Scientist: The target is an SCP domain-containing protein from Prostigmata: MLVQLLLTTIVFQVLQQPIKGQDCLSTHNYLRALHGTPPLEYDEGLERFALKRAQYMASTDIFEHPKRLRYGENLYWRKGSVPTCQDAVMNWYNEISLYQYSWPRYSPKTGHFTQIVWRDTQKIGCAAAQSPRTERIYIACNYYPPGNVRGFFKQNVAYPSYGQSSK

The starting nanobody, numbered sequentially along its chain, is: EVQLVESGGGLVQAGGSLRLSCAASGFTVSDYNMDWYRQAPGKQRVVVASISTDGDTNYSNSVKGRFTISRDNAKNTVYLQMNSLKPEDTAVYYCAAMVQLEGPLYERYWGQGTQVTVSS

The predicted pose of the binder on its target:
Amino acid sequence: MLVQLLLTTIVFQVLQQPIKGQDCLSTHNYLRALHGTPPLEYDEGLERFALKRAQYMASTDIFEHPKRLRYGENLYWRKGSVPTCQDAVMNWYNEISLYQYSWPRYSPKTGHFTQIVWRDTQKIGCAAAQSPRTERIYIACNYYPPGNVRGFFKQNVAYPSYGQSSK
Amino acid sequence: EVQLVESGGGLVQAGGSLRLSCAASGFTVSDYNMDWYRQAPGKQRVVVASISTDGDTNYSNSVKGRFTISRDNAKNTVYLQMNSLKPEDTAVYYCAAMVQLEGPLYERYWGQGTQVTVSS
Repeated sequence: MLVQLLLTTIVFQVLQQPIKGQDCLSTHNYLRALHGTPPLEYDEGLERFALKRAQYMASTDIFEHPKRLRYGENLYWRKGSVPTCQDAVMNWYNEISLYQYSWPRYSPKTGHFTQIVWRDTQKIGCAAAQSPRTERIYIACNYYPPGNVRGFFKQNVAYPSYGQSSK
Repeated sequence: EVQLVESGGGLVQAGGSLRLSCAASGFTVSDYNMDWYRQAPGKQRVVVASISTDGDTNYSNSVKGRFTISRDNAKNTVYLQMNSLKPEDTAVYYCAAMVQLEGPLYERYWGQGTQVTVSS
């Protein structure tokens, strides 16, 4: 019982420090600026929600969105090295190469990118946690208002200022 | 068929208050994320307040501390209490129901809107 309590405490403390929220915010806002999109503001409530999301994934190794997703959400995991938030955000943003501006719509292959640049989204919070079983580090970012609203992609997902680099 | 009908808009002097109502039919308001949006002339429609199925609320920075979203499940109605109104709050206000479709994909249902005009 005491040993279990100490192990749980140690894992919880380690899992709270893998990323810095400011890195998440500044990387998003750099990318949003490329699309002429207003900057996000960092939200501690969304960060607390993202921490519960990351901790759930770390404790279960189940990598999926919840059934009742109330906020926009981008998810990432890595093993073998500690990711920065910039690593996760750039992985998500690179989906831009698959986004069809001539037919703006949701696709699971581009949904991370479209959430990053979603014009109507105002707030972000991010957190990470590590699985003690698999050593995977899970990152969640949550957004308010959520992006990826059906029928609203054209006005919310603008072209980048220099064109698409993956053309 | 989902329908949302807003009411309670009107003309009010700066510093005043209004309460908007959104009566829903075709669904139960506690089963969906519910939002208030506003659209000023020549501007895009933007969210100002949200209430989740769990009752968690969220507000844009421009209205935080002045506006309160709530719901009354018995009346199947969502409210927006707007206090300390400013001329920049002048807009058409829309009630919306937010439905998660799959993964992070959402669909929004809209009401027809109600005009709020705040005079200086």

Colleague: All structures and binding effects are computed rather than measured, with designs compared by a model's score for the interface.

Scientist: What does M98I, in the binder's CDR3, do?

Colleague: Predicted binding is essentially unchanged, so the starting design remains the running best. Methionine rests against target P146 and V149, whereas the shorter isoleucine only grazes P146. Binder R108 gains contacts with target V149 and F152, which may compensate.

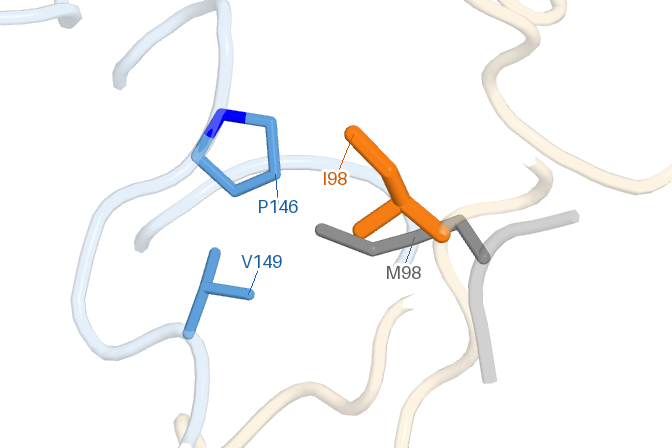
M98I beside target P146 and V149, with the old side chain gray, the new one orange and target residues blue. Only one of the repeated predictions is pictured each time, with dashes for its possible hydrogen bonds; the description keeps to bonds found in a majority of the models.

Scientist: What about S50L in CDR2 together with Y106E in CDR3?

Colleague: The pair is inferior by the score and is dropped. Binder S50 only brushes target Y144, but binder Y106 lies against target L69, P146 and V149 and hydrogen bonds to the backbone of L69 and Y71. The mutant cannot be placed reliably, so its contacts are unknown. A charge probably suits that nonpolar patch poorly, though S50L could also contribute.

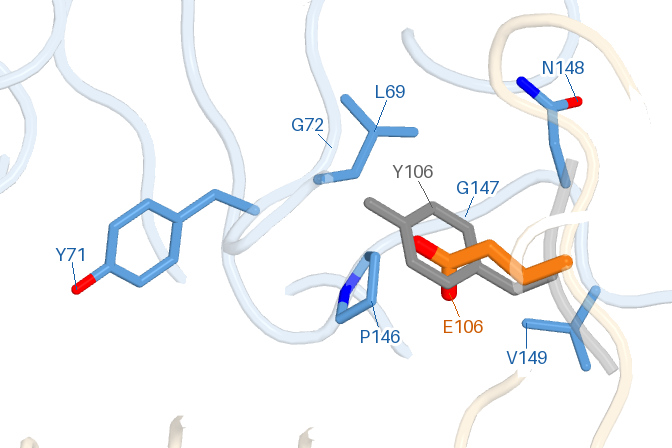
Binder Y106E with target residues including L69, Y71, P146 and V149.

Scientist: How does Y59F in CDR2 fare?

Colleague: It is about level by the score and is not kept. The tyrosine has no consistent target contact, and phenylalanine just skims target K123, so the hydroxyl seems dispensable. A salt bridge appears between binder D56 and target R70 without evident benefit.

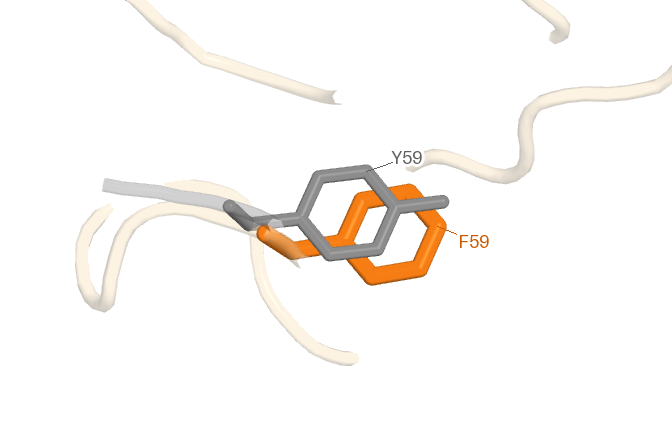
Y59F, with no target residue near enough to be drawn.

Scientist: And Y59I at the same position?

Colleague: Predicted binding is again about the same, and the running best stands. I59 hydrogen bonds to target K123 through its own backbone, which requires no particular side chain. The aromatic ring apparently matters little here.

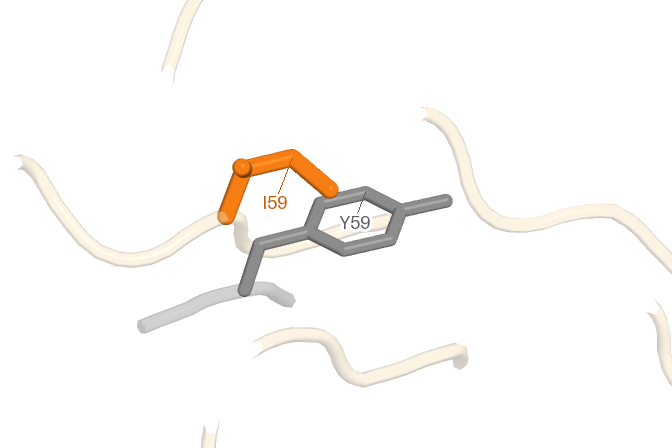
Y59I, with no target residue within drawing range.

Scientist: What happens with G103H and Y106F, both in CDR3?

Colleague: Predicted binding is greatly reduced, and neither is kept. Binder G103 lightly touches target H65 and L69, and the mutant has no dependable pose to compare. Histidine might crowd the loop, while phenylalanine lacks the hydroxyl that bonds to the backbone of target L69 and Y71. This trial cannot separate those possibilities.

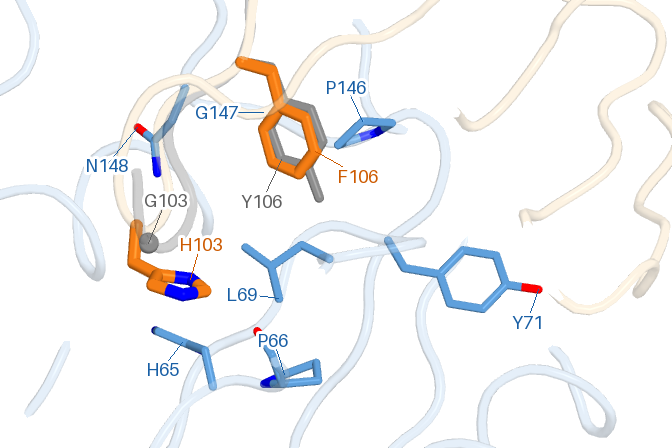
Binder G103H and Y106F with target residues including H65, L69, Y71 and P146.

Scientist: What does binder Y106W do on its own?

Colleague: It is superior by the score and becomes the running best. Tryptophan gives up tyrosine's hydrogen bonds to the backbone of target L69 and Y71, but keeps the packing against L69, P146 and V149 and adds R70. The main-chain hydrogen bonds with target N148 and R150 persist, and binder R108 now meets target V149. The broader ring plausibly covers this patch well enough to outweigh the lost bonds.

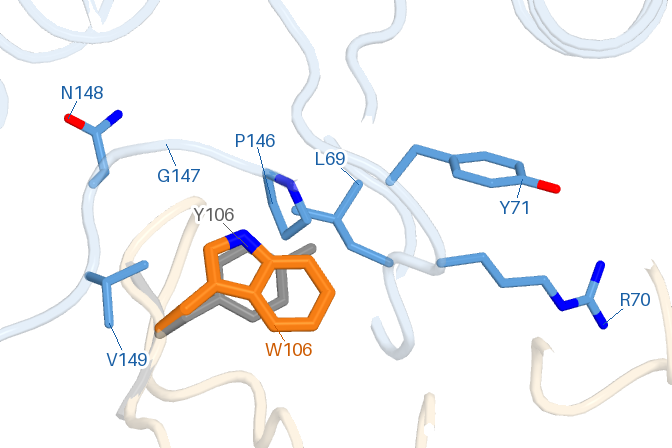
Binder Y106W among target residues including L69, R70, P146 and V149.

Scientist: With W106 in place, what comes of Q100N in CDR3?

Colleague: The score shows no real change, so Q100 stays. Glutamine lies against target R68 and L69 and bonds to the L69 backbone. The shorter asparagine preserves both L69 interactions and bonds to R68 through its own backbone, so either amide seems to serve. Elsewhere, binder Q44, N61 and P104 lose contacts with target R119, E41 and H65, respectively, at no apparent net cost.

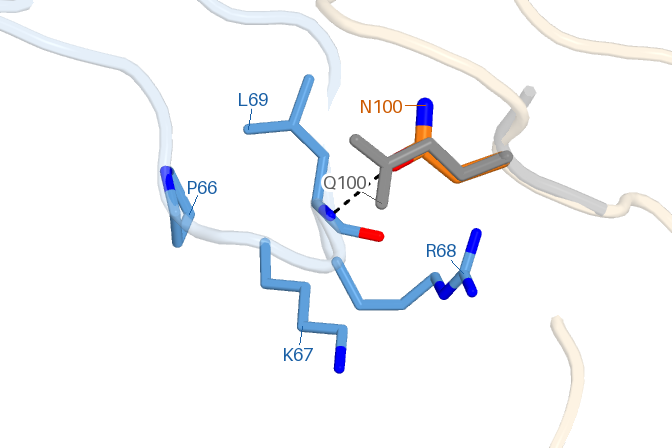
Q100N beside target P66, K67, R68 and L69.

Scientist: And L105E, further along that loop?

Colleague: Predicted binding is effectively unchanged, and leucine is retained. L105 sits against the target's Y106 and R150. Glutamate still touches that tyrosine and forms a salt bridge with R150, apparently an even trade of packing for charge pairing.

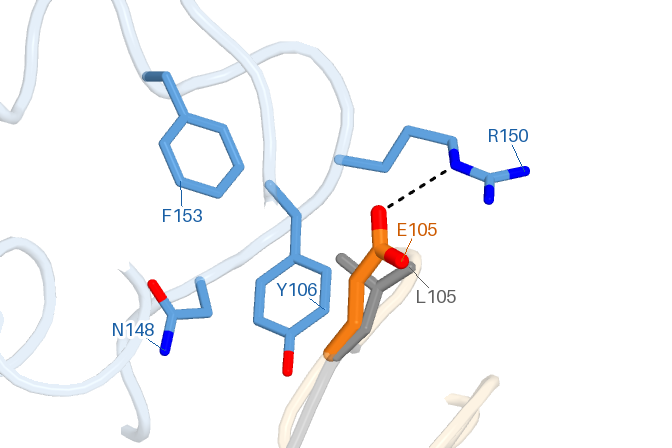
L105E with target Y106, N148, R150 and F153.

Scientist: How about S52G in CDR2 combined with M98I in CDR3?

Colleague: Predicted binding is improved, and both mutations join the running best. S52 has no stable contact, while glycine just reaches target R70. Position 98 goes from packing against target P146 to grazing it. Binder D56 gains a hydrogen bond to target Y71, while binder Q44 and N58 lose contacts with target R119 and Y144, respectively. These changes do not clearly explain the gain. M98I alone is neutral in the starting design, but that background differs and S52G is never tried alone, so the credit belongs to the pair.

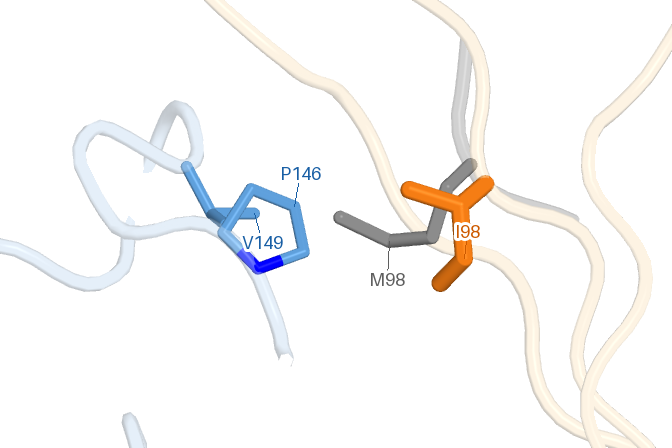
M98I next to target P146 and V149.

Scientist: What is the result of S50V in CDR2 with P104L in CDR3?

Colleague: That design is far inferior by the score and is set aside. In the running best, S50 hydrogen bonds to target R70 and Y144. Valine keeps the packing against Y144 but has no hydroxyl for those bonds. P104 rests on the target's Y106, and leucine adds a backbone hydrogen bond to it and contacts with target H65 and G111. Meanwhile, binder D56 loses its bond to target Y71, and binder L101 leaves target R150. Lost polar contacts or the loss of proline's rigidity could each be responsible.

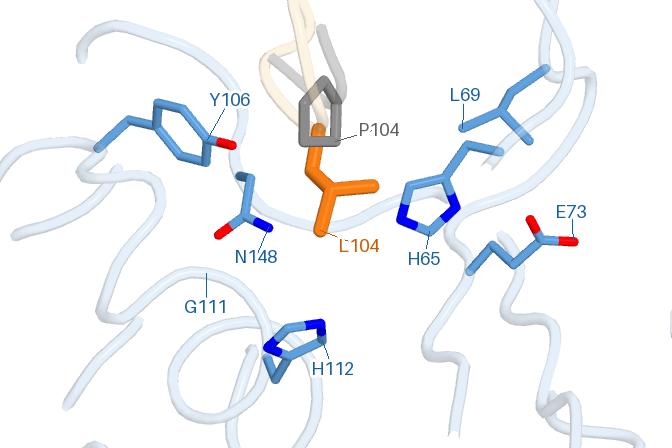
P104L with target residues including H65, Y106 and G111.

Scientist: What about L105V in CDR3?

Colleague: It roughly ties with the running best, which stays as it is. The smaller valine keeps contact with the target's Y106 but not R150, and the backbone of binder D31 gains a hydrogen bond to target R68. Together with L105E, this suggests a tolerant position, with every side chain tried still touching the target tyrosine.

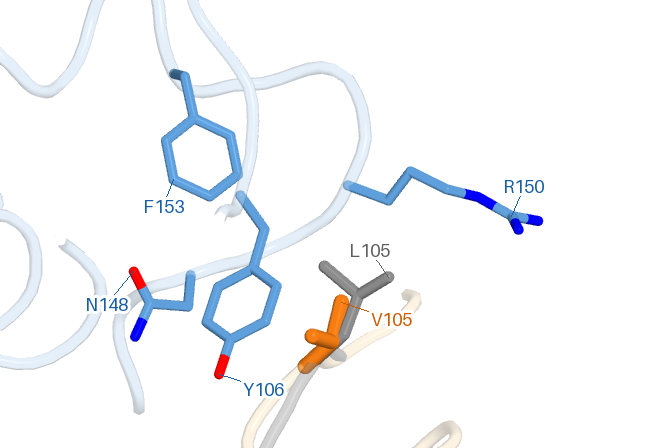
L105V with target Y106, N148, R150 and F153.

Scientist: How does N58D in CDR2 turn out?

Colleague: Predicted binding is greatly improved, making this the running best. Asparagine hydrogen bonds to target K123, whereas aspartate forms a salt bridge with target R70 and a hydrogen bond to Y71. Binder D56 gives up its own bond to Y71 and settles against R70. Since the side chain hardly changes size, the likely cause is the added negative charge beside that arginine.

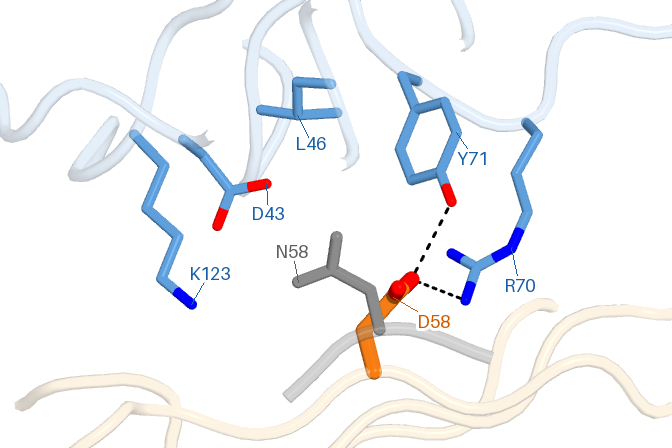
N58D with target residues including R70, Y71 and K123.

Scientist: What does W106Y, restoring the CDR3 tyrosine, do in this background?

Colleague: By the score it is far inferior, so tryptophan stays. Tyrosine recovers its hydrogen bonds to the backbone of target L69 and Y71 but loses tryptophan's packing against L69, R70 and Y71. Binder Q100 and P104 gain contacts, while binder N33, D35 and Y37 lose interactions with target R70, Y144 and P145, respectively. Both directions of the swap suggest that broad packing is worth more here than the hydroxyl's bonds.

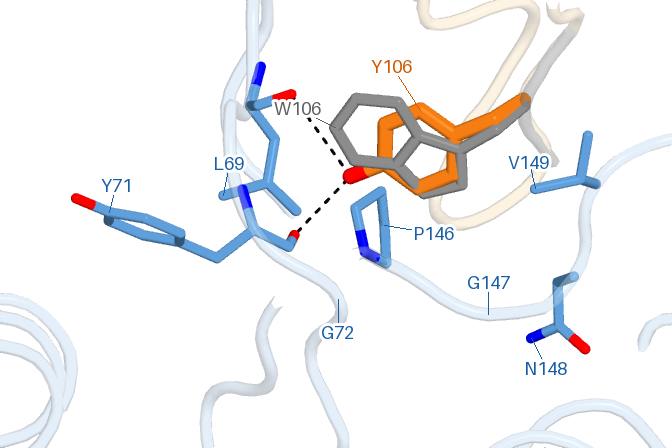
Binder W106Y with target residues including L69, Y71, P146 and V149.

Scientist: And D35R, in CDR1?

Colleague: Predicted binding is sharply reduced, and the mutation is discarded. Aspartate both touches and hydrogen bonds to target Y144, whereas arginine finds no lasting partner. The binder shifts, with its N33 losing target R70 and its Y37 losing target P145, though other contacts form. The long, positive side chain probably cannot be accommodated in the original arrangement.

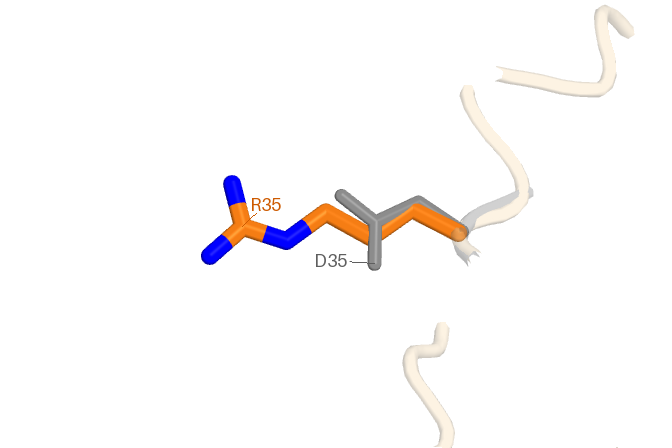
D35R with the old binder overlaid on the new pose and no target residue close enough to be drawn.

Scientist: What does D35L do there?

Colleague: It too is far inferior by the score, so D35 remains. Leucine still lies against target Y144, but its side chain cannot hydrogen bond. Binder N33 and D56 stop packing against target R70, although D56 gains a backbone bond to it, and binder V47 loses its bond to target Q122. Both replacements remove the negative charge and the bond to Y144, suggesting that contact alone is insufficient.

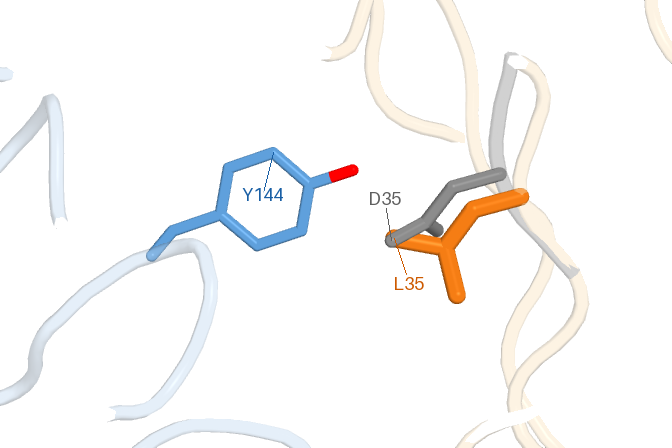
D35L beside target Y144.

Scientist: What happens with D56S in CDR2 and R108F in CDR3?

Colleague: Predicted binding is much reduced, and the running best holds. Serine replaces D56's salt bridge and packing at target R70 with hydrogen bonds. Phenylalanine keeps R108's contact with target V149 and adds P146, but forfeits the salt bridge to target D120. Binder V46 and V47 also lose target Q122, and binder D35 no longer packs against target Y144. Either lost charge pair could matter, and the trial does not isolate them.

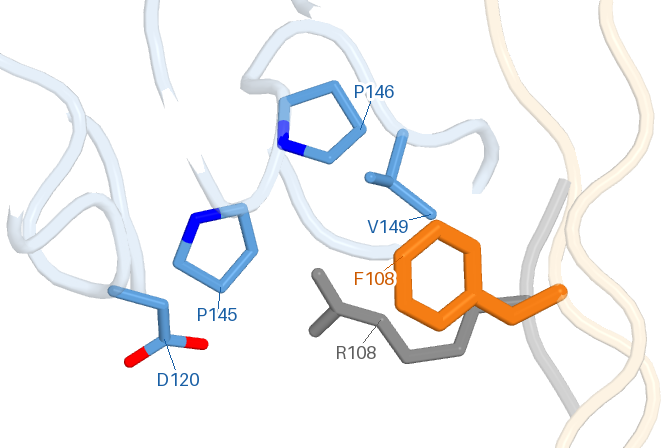
R108F with target D120, P145, P146 and V149.

Scientist: Which design is best overall?

Colleague: The one carrying S52G, N58D, M98I and Y106W. It is far superior to the start by the score, and its interface is predicted with confidence. Its sequence is: EVQLVESGGGLVQAGGSLRLSCAASGFTVSDYNMDWYRQAPGKQRVVVASIGTDGDTDYSNSVKGRFTISRDNAKNTVYLQMNSLKPEDTAVYYCAAIVQLEGPLWERYWGQGTQVTVSS

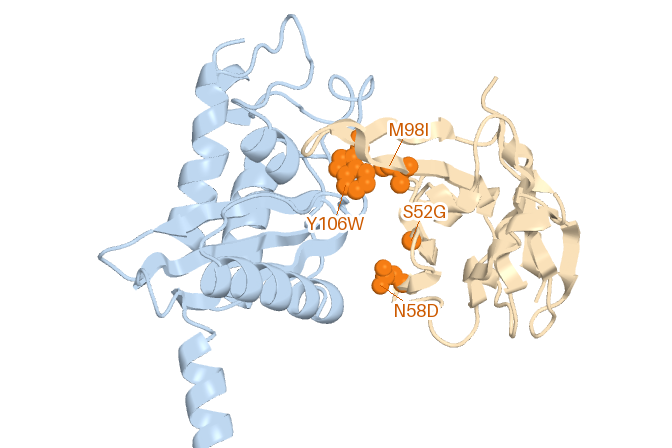
The final complex, with the target pale blue, the binder pale orange and side chains that differ from the start as orange spheres.

Scientist: So what does this target want from a binder?

Colleague: The predictions favor tryptophan at binder position 106, spanning target L69, R70, Y71, P146 and V149 while its backbone pairs with N148 and R150. They also favor short acidic or polar side chains around target R70 and Y144, most clearly binder D58 for the arginine and D35 for the tyrosine. Binder S50 and D56 join that network, and binder R108 pairs with target D120. Keeping those three and P104 looks prudent, although the evidence comes from paired mutations, as it does for the benefit of G52 with I98.

Binder positions 59, 100 and 105 tolerate the substitutions tried without gaining from them. The predictions argue against a smaller ring at 106, arginine or leucine at 35, and, more tentatively, trading the polar contacts of positions 50 and 108 for nonpolar packing.